The target was a DNA-binding transcriptional regulator of the MarR family, from Alphaproteobacteria.

Target sequence: MARFTDDYLLYLLAQASHRASAEFHARLAGQGVAVSTWRILATLYPDSPATIGELARSCLAKQPTMTRQVARLEAQGLVKRRMAEGDRRRVVVRLTEKGRNMAAGLAAQARAHEMRLLAGLGEEAAARLKETLRGLLSEKGGSA

Starting nanobody, numbered sequentially along the chain: EVQLVESGGGLVQAGGSLRLSCVASGITFSLDFAAWYRQPPGNERDWVATIEGDKTEYADSVKGRFTVSRDNAKNTLYLQMNSLEPEDTATYYCWDLYDDIWGQGTLVTVSS

In silico complex, binder last:
């Protein structure tokens, strides 16, 4: 007998995301990389400088937590805070060379993990899935 | 069982060149999505380069000096290393990212 959640889109999305993320997070843990570190590096990669507020929103974290994590990554030489080009009042976080190298390696691992995850769908179906998800997230569908 | 074996390491003077090879054994193996990492003595493994299909990507410290390539007929991944510097001294590993298989490594020592 089919359960309600067997065909409920939001449950399917939540479960698929949770399982796929857990697999990749275990790989990060095996390398001594915190999930929070990965999320910050991924948001800035390859060269997408962001304020603390922007990072907090992208990483689903509160600003005081993000401030602490950015300071820690800056102490590790992975990011630096800089004034934004053309706006001295706006301070952005940017990858250093060391941070970009780490992020590039982790991003390649994330792409390989995604390739394994999607292998059963084939390229066309995987592309359609991503397009559908972008549609759900787009400003066309976000009329709030 | 699939294995990756790196070779081509050795001692070289600064400014010199080496070509590393990573040979895959196994009848179903492909290096379509692979990477080179290196571990300097006493340090963590650092990403060097990735090859994903036709696309290549390099760490900033090796761009313009290192080139990754693949020979599918030989199931071999290559890393051509030019203009070597002492900072390039490390054990170099190939990694089949898709199958999650590491090689055992080959030591490169660059002397001044």
């Amino acid at each position: 007998m089919a359960r309600f959640t067997d065909d409920y889109l939001l449950y399917l999305l939540a479960q698929a995301s949770h399982r796929a993320s857990a697999e990749f997070h275990a790989r990060l843990a095996g390398q001594g990389v915190a999930v929070s570190t990965w999320r910050i590096l991924a948001t800035l990669y390859p060269d997408s400088p962001a304020t603390i507020g922007e990072l907090a929103r992208s990483c689903l974290a509160k600003q005081p937590t993000m401030t602490r994590q950015v300071a820690r990554l800056e102490a590790q030489g992975l990011v630096k805070r800089r004034m934004a080009e053309g706006d001295r009042r706006r301070v952005v976080v940017r990858l250093t060379e060391k941070g970009r190298n780490m992020a590039a390696g982790l991003a390649a691992q994330a792409r390989a993990h995604e390739m394994r995850l999607l292998a059963g769908l084939g390229e066309e179906a995987a592309a359609r899935l991503k397009e559908t998800l972008r549609g759900l997230l787009s400003e066309k569908g976000g009329s709030a | 069982e699939v294995q990756l074996v790196e070779s081509g390491g050795g001692l070289v003077q600064a400014g010199g060149s080496l070509r590393l090879s990573c040979v895959a054994s196994g009848i179903t193996f492909s290096l379509d999505f692979a990477a080179w990492y290196r571990q300097p003595p006493g340090n963590e493994r650092d990403w060097v380069a990735t090859i994903e299909g036709d696309k290549t990507e390099y760490a900033d410290s090796v761009k313009g000096r290192f080139t990754v390539s693949r020979d599918n007929a030989k199931n071999t991944l290559y890393l051509q290393m030019n203009s070597l510097e002492p900072e390039d001294t490390a054990t170099y590993y190939c990694w089949d990212l898709y199958d999650d298989i590491w090689g055992q490594g080959t030591l490169v020592t660059v002397s001044s």

All structures and binding effects were predicted by computer rather than measured.

## Variant 1: E52S

E52S replaced the binder's CDR2 glutamate that formed a salt bridge with target R111. The prediction flagged this variant as probably far looser than the running best, at this point the starting design. No reliable pose emerged. Serine is short and uncharged, so losing the pairing with the arginine was the likely cause.

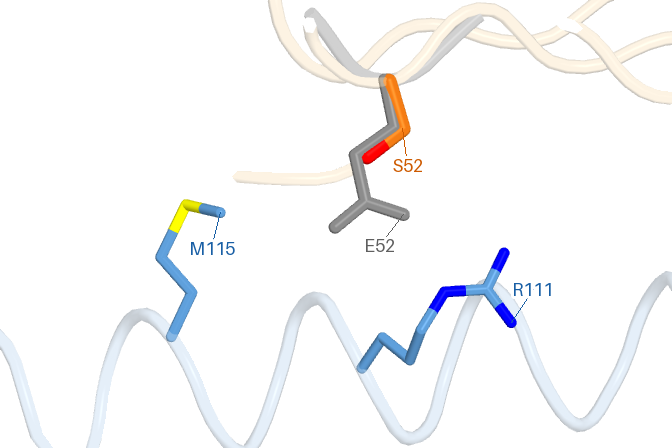
E52S laid onto the earlier design's pose near target R111 and M115, with the old side chain gray, the new one orange and target residues blue. Dashes in these pictures mark polar contacts in a single prediction; some don't hold up in repeat predictions, and the text doesn't count them.

## Variant 2: F33Y

F33Y added a hydroxyl to the binder's CDR1 ring, which rested against target R111, A112 and M115. Once it was introduced, the nanobody became a much weaker binder in the model and could not be placed with confidence. Those target side chains offer a largely nonpolar surface, where a hydroxyl may have lacked room or a hydrogen-bond partner.

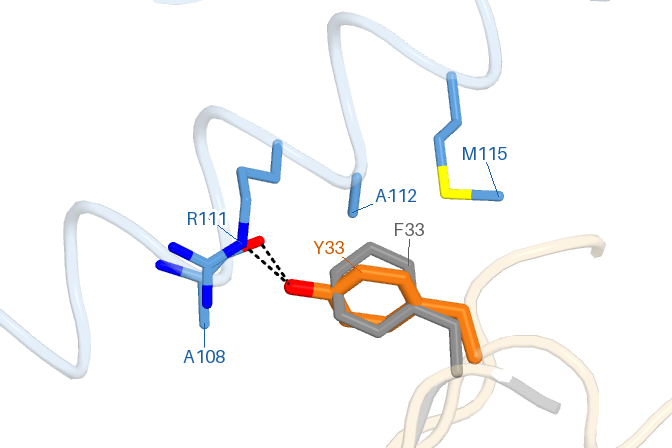
F33Y beside target A108, R111, A112 and M115.

## Variant 3: E52D and E57F

The binder's E52 and E57 both formed salt bridges with target R111, and E57 also hydrogen-bonded to target Y45. Together, E52D and E57F were expected to weaken binding greatly. The pose was uncertain. Shortening one acid and removing the other may have left R111 without a partner, though their effects could not be separated.

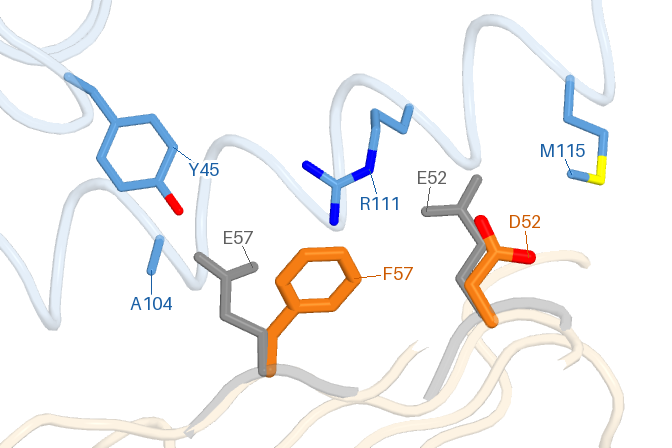
E52D and E57F laid onto the earlier design's pose, with target Y45, A104, R111 and M115.

## Variant 4: Y98G

Y98G removed a binder CDR3 ring that lay against target M115 and R116, at a position whose backbone hydrogen-bonded to R116. It yielded a binder predicted to grip the target less firmly than the running best. No dependable pose was found. Glycine probably gave up the packing and made the loop more flexible.

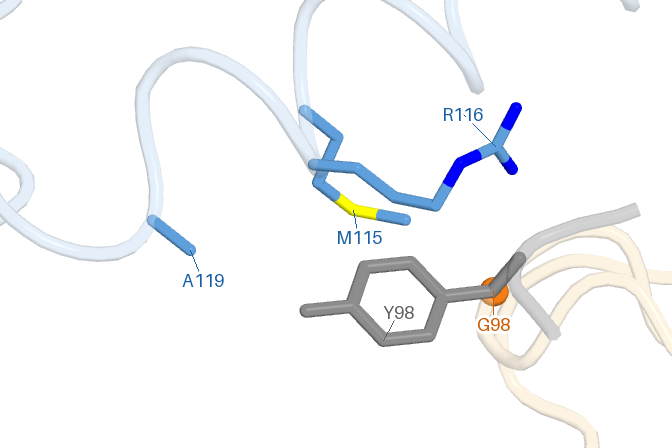
Y98G near target M115, R116 and A119.

## Variant 5: D99K

D99K reversed the charge of a binder CDR3 residue that had no steady contact with the target. The prediction marked it as probably tighter than the running best, and it was carried forward. The lysine made no lasting contact either, so direct contacts did not explain the gain.

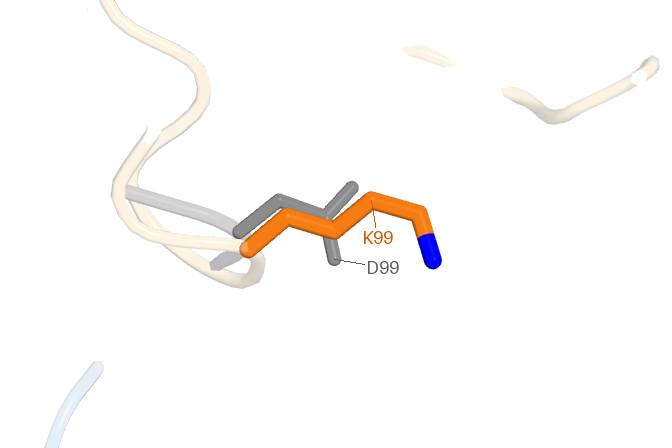
D99K, with no target residue close enough to be drawn.

## Variant 6: E57D and A59Q

In the running best's CDR2, E57 hydrogen-bonded to target Y45 and A59 only grazed target N101. With E57D and A59Q introduced, the nanobody became a tighter binder in the model, and both mutations were kept. D57 merely brushed target Y45 and A104, while Q59 settled against N101. The longer glutamine may have added useful surface, but neither mutation was tested alone.

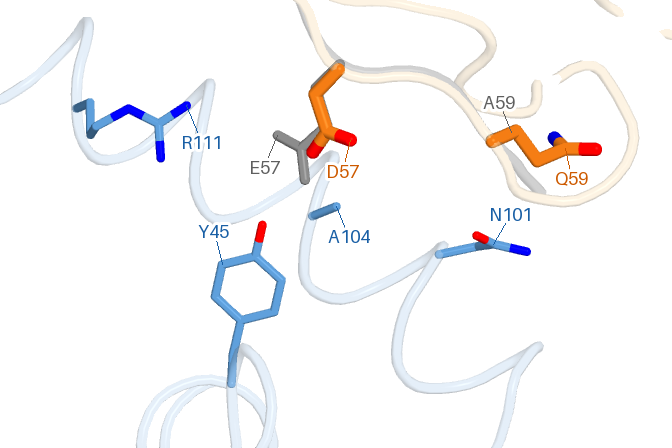
E57D and A59Q with target Y45, N101, A104 and R111.

## Variant 7: Y98W and D100S

The binder's Y98 contacted target M115 and R116, and its D100 formed a salt bridge with target R27. Y98W with D100S was expected to weaken binding sharply. W98 kept the packing but lost the backbone hydrogen bond to R116, and S100 hardly reached R27. Binder F33 also lost touch with target R111, and binder D60 lost its backbone hydrogen bond to target N101. The missing polar bonds probably mattered, though either mutation could have been responsible.

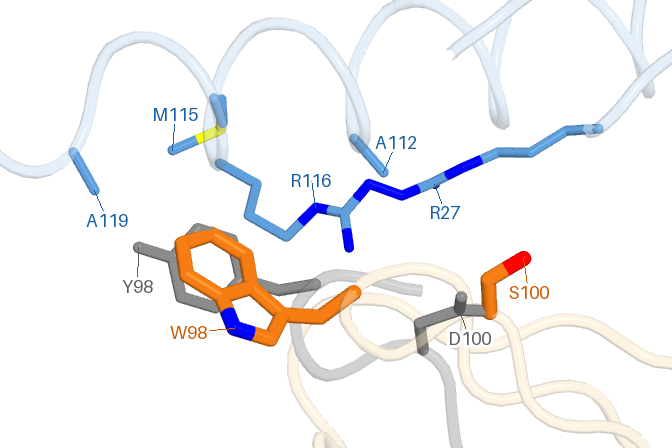
Y98W and D100S with target R27, A112, M115, R116 and A119.

## Variant 8: F33W

F33W enlarged the binder ring that now covered target A108, R111, A112 and M115. The resulting binder was predicted to hold the target less firmly than the running best. W33 kept these contacts except A108. Binder L97 gained contact with A108 and binder D100 with target R27, but L97 lost its backbone hydrogen bond to target R116. The bulkier ring may have nudged CDR3 out of position.

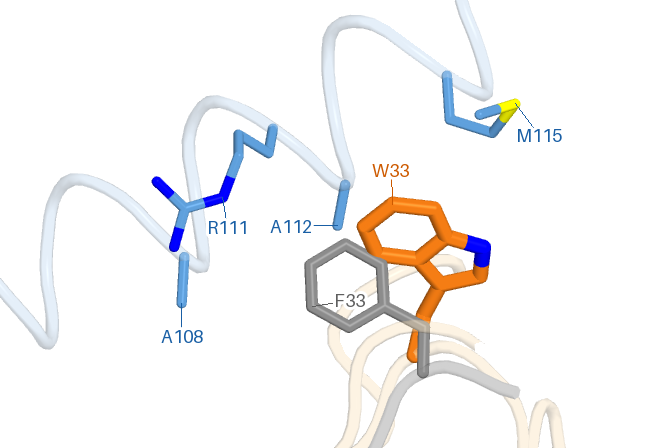
F33W against target A108, R111, A112 and M115.

## Variant 9: F29S

F29S changed a binder CDR1 residue with no stable target contact. The model flagged it as probably tighter than the running best, and it joined D99K, E57D and A59Q. S29 made no steady contact either. An indirect effect on the loop carrying F33 was possible, but the contacts offered no explanation.

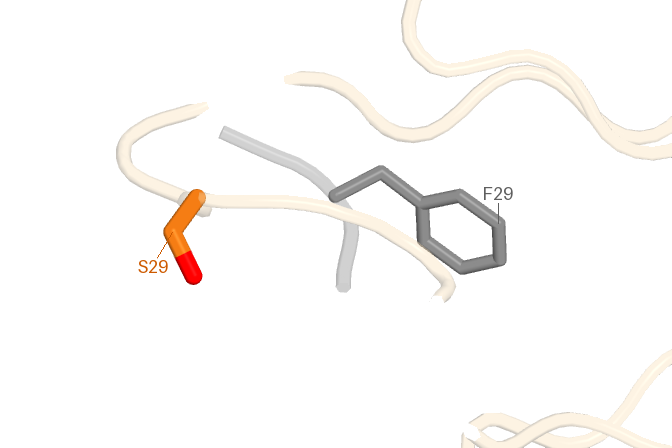
F29S with the old binder laid onto the new pose and no target residue near enough to be drawn.

## Variant 10: F33S

F33S removed the binder's ring from target A108, R111, A112 and M115. With this mutation, the nanobody became a far weaker binder in the prediction. S33 only skimmed M115, while binder E52 stopped packing against R111 and binder L97 against target Q109. A small polar side chain apparently left the patch uncovered and loosened neighboring contacts.

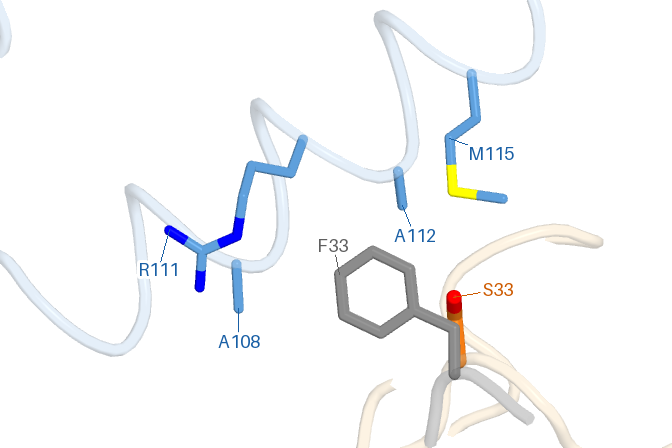
F33S near target A108, R111, A112 and M115.

## Variant 11: F33Q

F33Q placed a longer polar side chain where the binder's ring met target A108, R111, A112 and M115. It was expected to weaken binding greatly. Q33 retained only M115. New contacts from binder T50 and L97 to A108, and from binder D100 to target R27, did not compensate. A flexible amide was probably a poor substitute for a flat hydrophobic face.

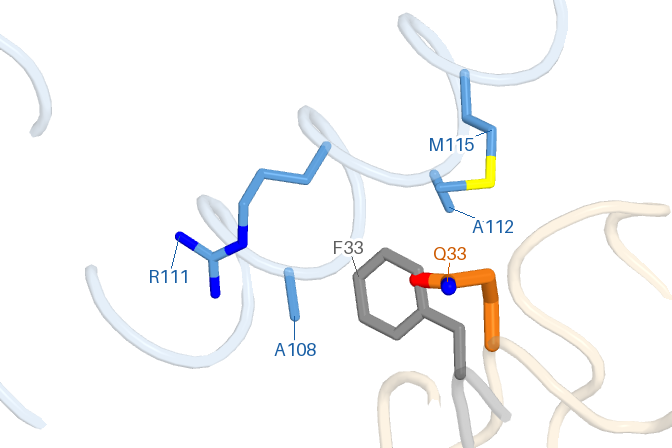
F33Q with target A108, R111, A112 and M115.

## Variant 12: F33P and Y58R

The binder's F33 covered the same target patch, and its Y58 made a backbone hydrogen bond to target R100. F33P with Y58R yielded a binder predicted to grip less firmly than the running best. R58 preserved the bond, which needs no particular side chain. P33 reached target A112 and M115 but not A108 or R111. Binder T50 picked up A108, while binder E52 lost its packing against R111. Proline's small nonpolar ring may have partly replaced phenylalanine, although Y58R could also have affected the result.

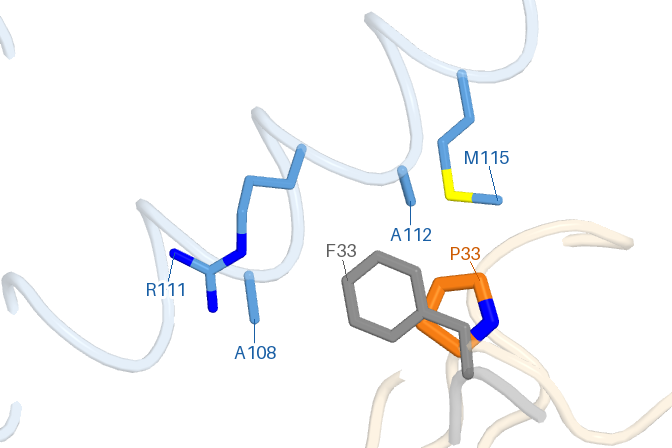
F33P beside target A108, R111, A112 and M115.

## Variant 13: D57S

In the running best, the binder's D57 now hydrogen-bonded to target Y45 and formed a salt bridge with target R100. D57S was flagged in the prediction as probably looser. S57 held no steady contact, although binder L97 gained one with target A108. The position seemed to need a carboxylate, which could accept the tyrosine's hydrogen bond while pairing with the arginine.

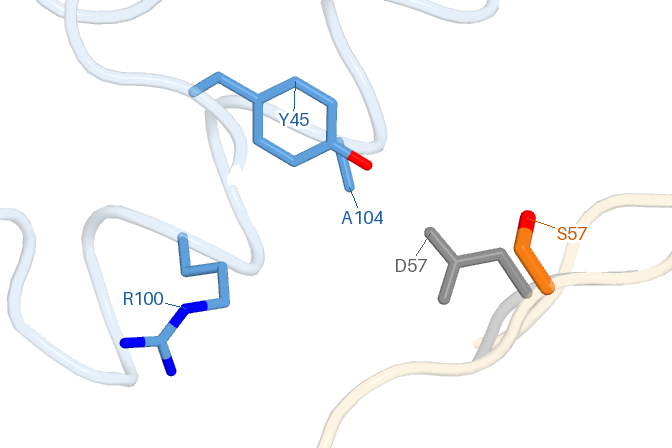
D57S near target Y45, R100 and A104.

## Variant 14: F33Y and Y98M

The binder's F33 lay against target A108, R111, A112 and M115, and its Y98 against target M115 and R116. Once F33Y and Y98M were introduced, the modelled binder became much weaker. Y33 kept only M115. M98 retained the backbone hydrogen bond to R116 but shifted its packing to A112. Binder L97 and D100 added contacts with target A108 and R27, respectively. F33Y had been very costly alone in the starting design, so it may have accounted for much of the loss.

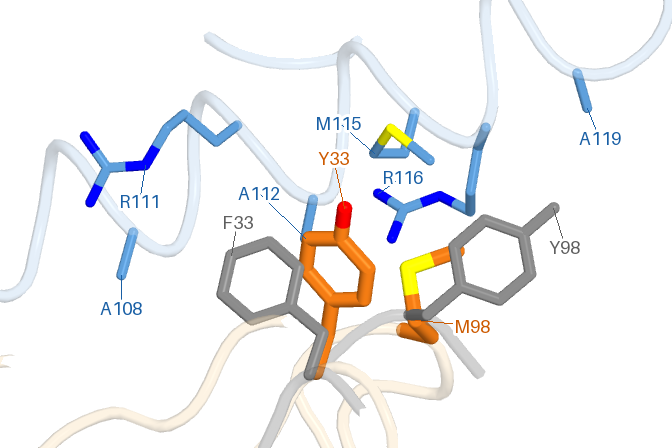
F33Y and Y98M with target A108, R111, A112, M115, R116 and A119.

## Variant 15: F33E

F33E put an acid where the binder's ring touched target A108, R111, A112 and M115. It was expected to weaken binding severely. The model could not settle on a pose. Although R111 offered an opposite charge, it was already paired with binder E52, and burying a carboxylate against alanine and methionine was probably unfavorable.

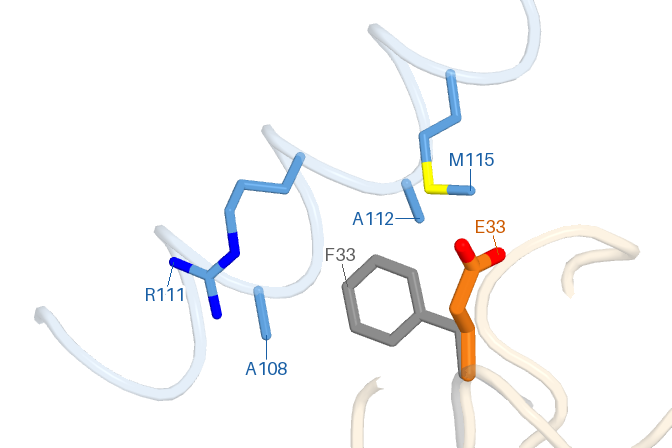
F33E laid onto the earlier design's pose, with target A108, R111, A112 and M115.

## Variant 16: T50V

T50V exchanged a hydroxyl for a methyl group at a binder CDR2 position that lightly touched target A108. This gave a binder predicted to grip far less firmly than the running best. It adopted a different pose, with V50 against target M115. The hydroxyl may have supported the binder's local structure, but threonine's faint target contact did not explain so large a change.

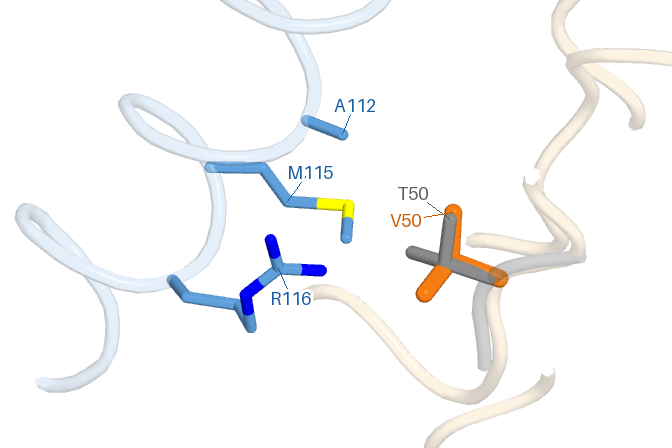
T50V with the old binder laid onto the new pose, near target A112, M115 and R116.

## Variant 17: W95H

W95H shrank the binder's CDR3 ring that rested against target Q109. The prediction marked it as probably looser than the running best. H95 still met Q109, and binder L97 and D100 gained contacts with target A108 and R27, respectively. However, binder E52 lost its packing against target R111, as did binder D60 against target N101. The smaller, more polar ring may have seated the binder less snugly.

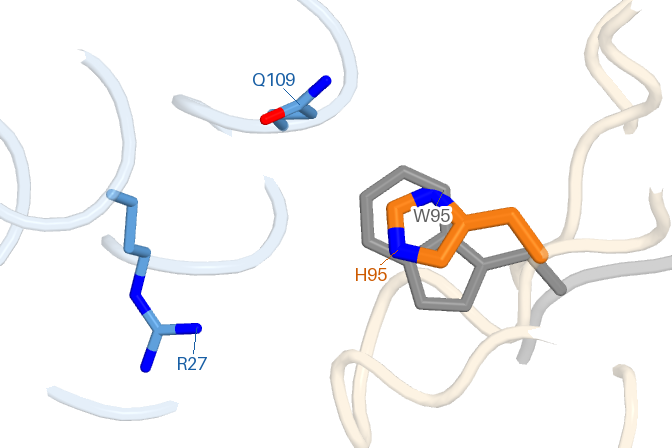
W95H with target R27 and Q109.

## Variant 18: F33Y and D100G

The binder's F33 covered target A108, R111, A112 and M115, while its D100 paired with target R27. With F33Y and D100G, the nanobody became a far weaker binder in the model. Y33 again kept only M115, and G100 scarcely touched R27. Binder T50 and L97 reached A108, and L97's backbone bonded to R27, but binder E52 lost packing against R111 and binder D60 loosened from target E97 and N101. The lost salt bridge may have added to the cost of tyrosine, though D100G was not tested alone.

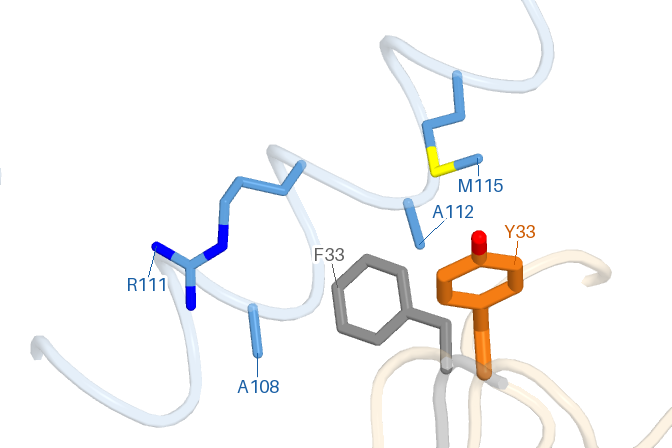
F33Y against target A108, R111, A112 and M115.

## What the predictions favored

The best design overall was variant 9, carrying F29S, E57D, A59Q and D99K. It was predicted to bind far better than the start, with moderate confidence in its interface.

Final sequence: EVQLVESGGGLVQAGGSLRLSCVASGITSSLDFAAWYRQPPGNERDWVATIEGDKTDYQDSVKGRFTVSRDNAKNTLYLQMNSLEPEDTATYYCWDLYKDIWGQGTLVTVSS

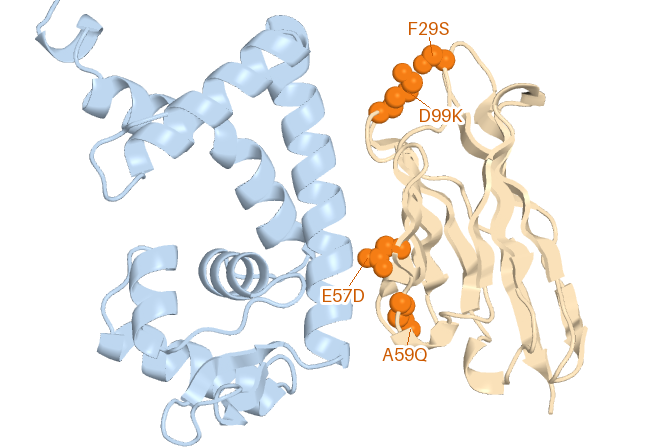
The final complex, with the target pale blue, the binder pale orange and the side chains that differ from the start as orange spheres.

The predictions favored phenylalanine at binder position 33, covering target A108, R111, A112 and M115. Around it they favored acids facing the target's arginines: binder E52 at R111, D57 at R100 and Y45, and D100 at R27, although the last was only changed alongside other mutations. Large aromatic side chains suited binder positions 95 and 98, with tryptophan against target Q109 and tyrosine against target M115 and R116.

Binder Y37, W47, D60 and L97 also contributed contacts but were never varied. Q59, against target N101, was favored together with D57, while S29 and K99 helped without steady target contact. The changes to avoid, according to the predictions, were polar, charged or bulkier residues at binder position 33, removal of the arginine-facing acids, smaller side chains at 95 or 98, and valine in place of T50.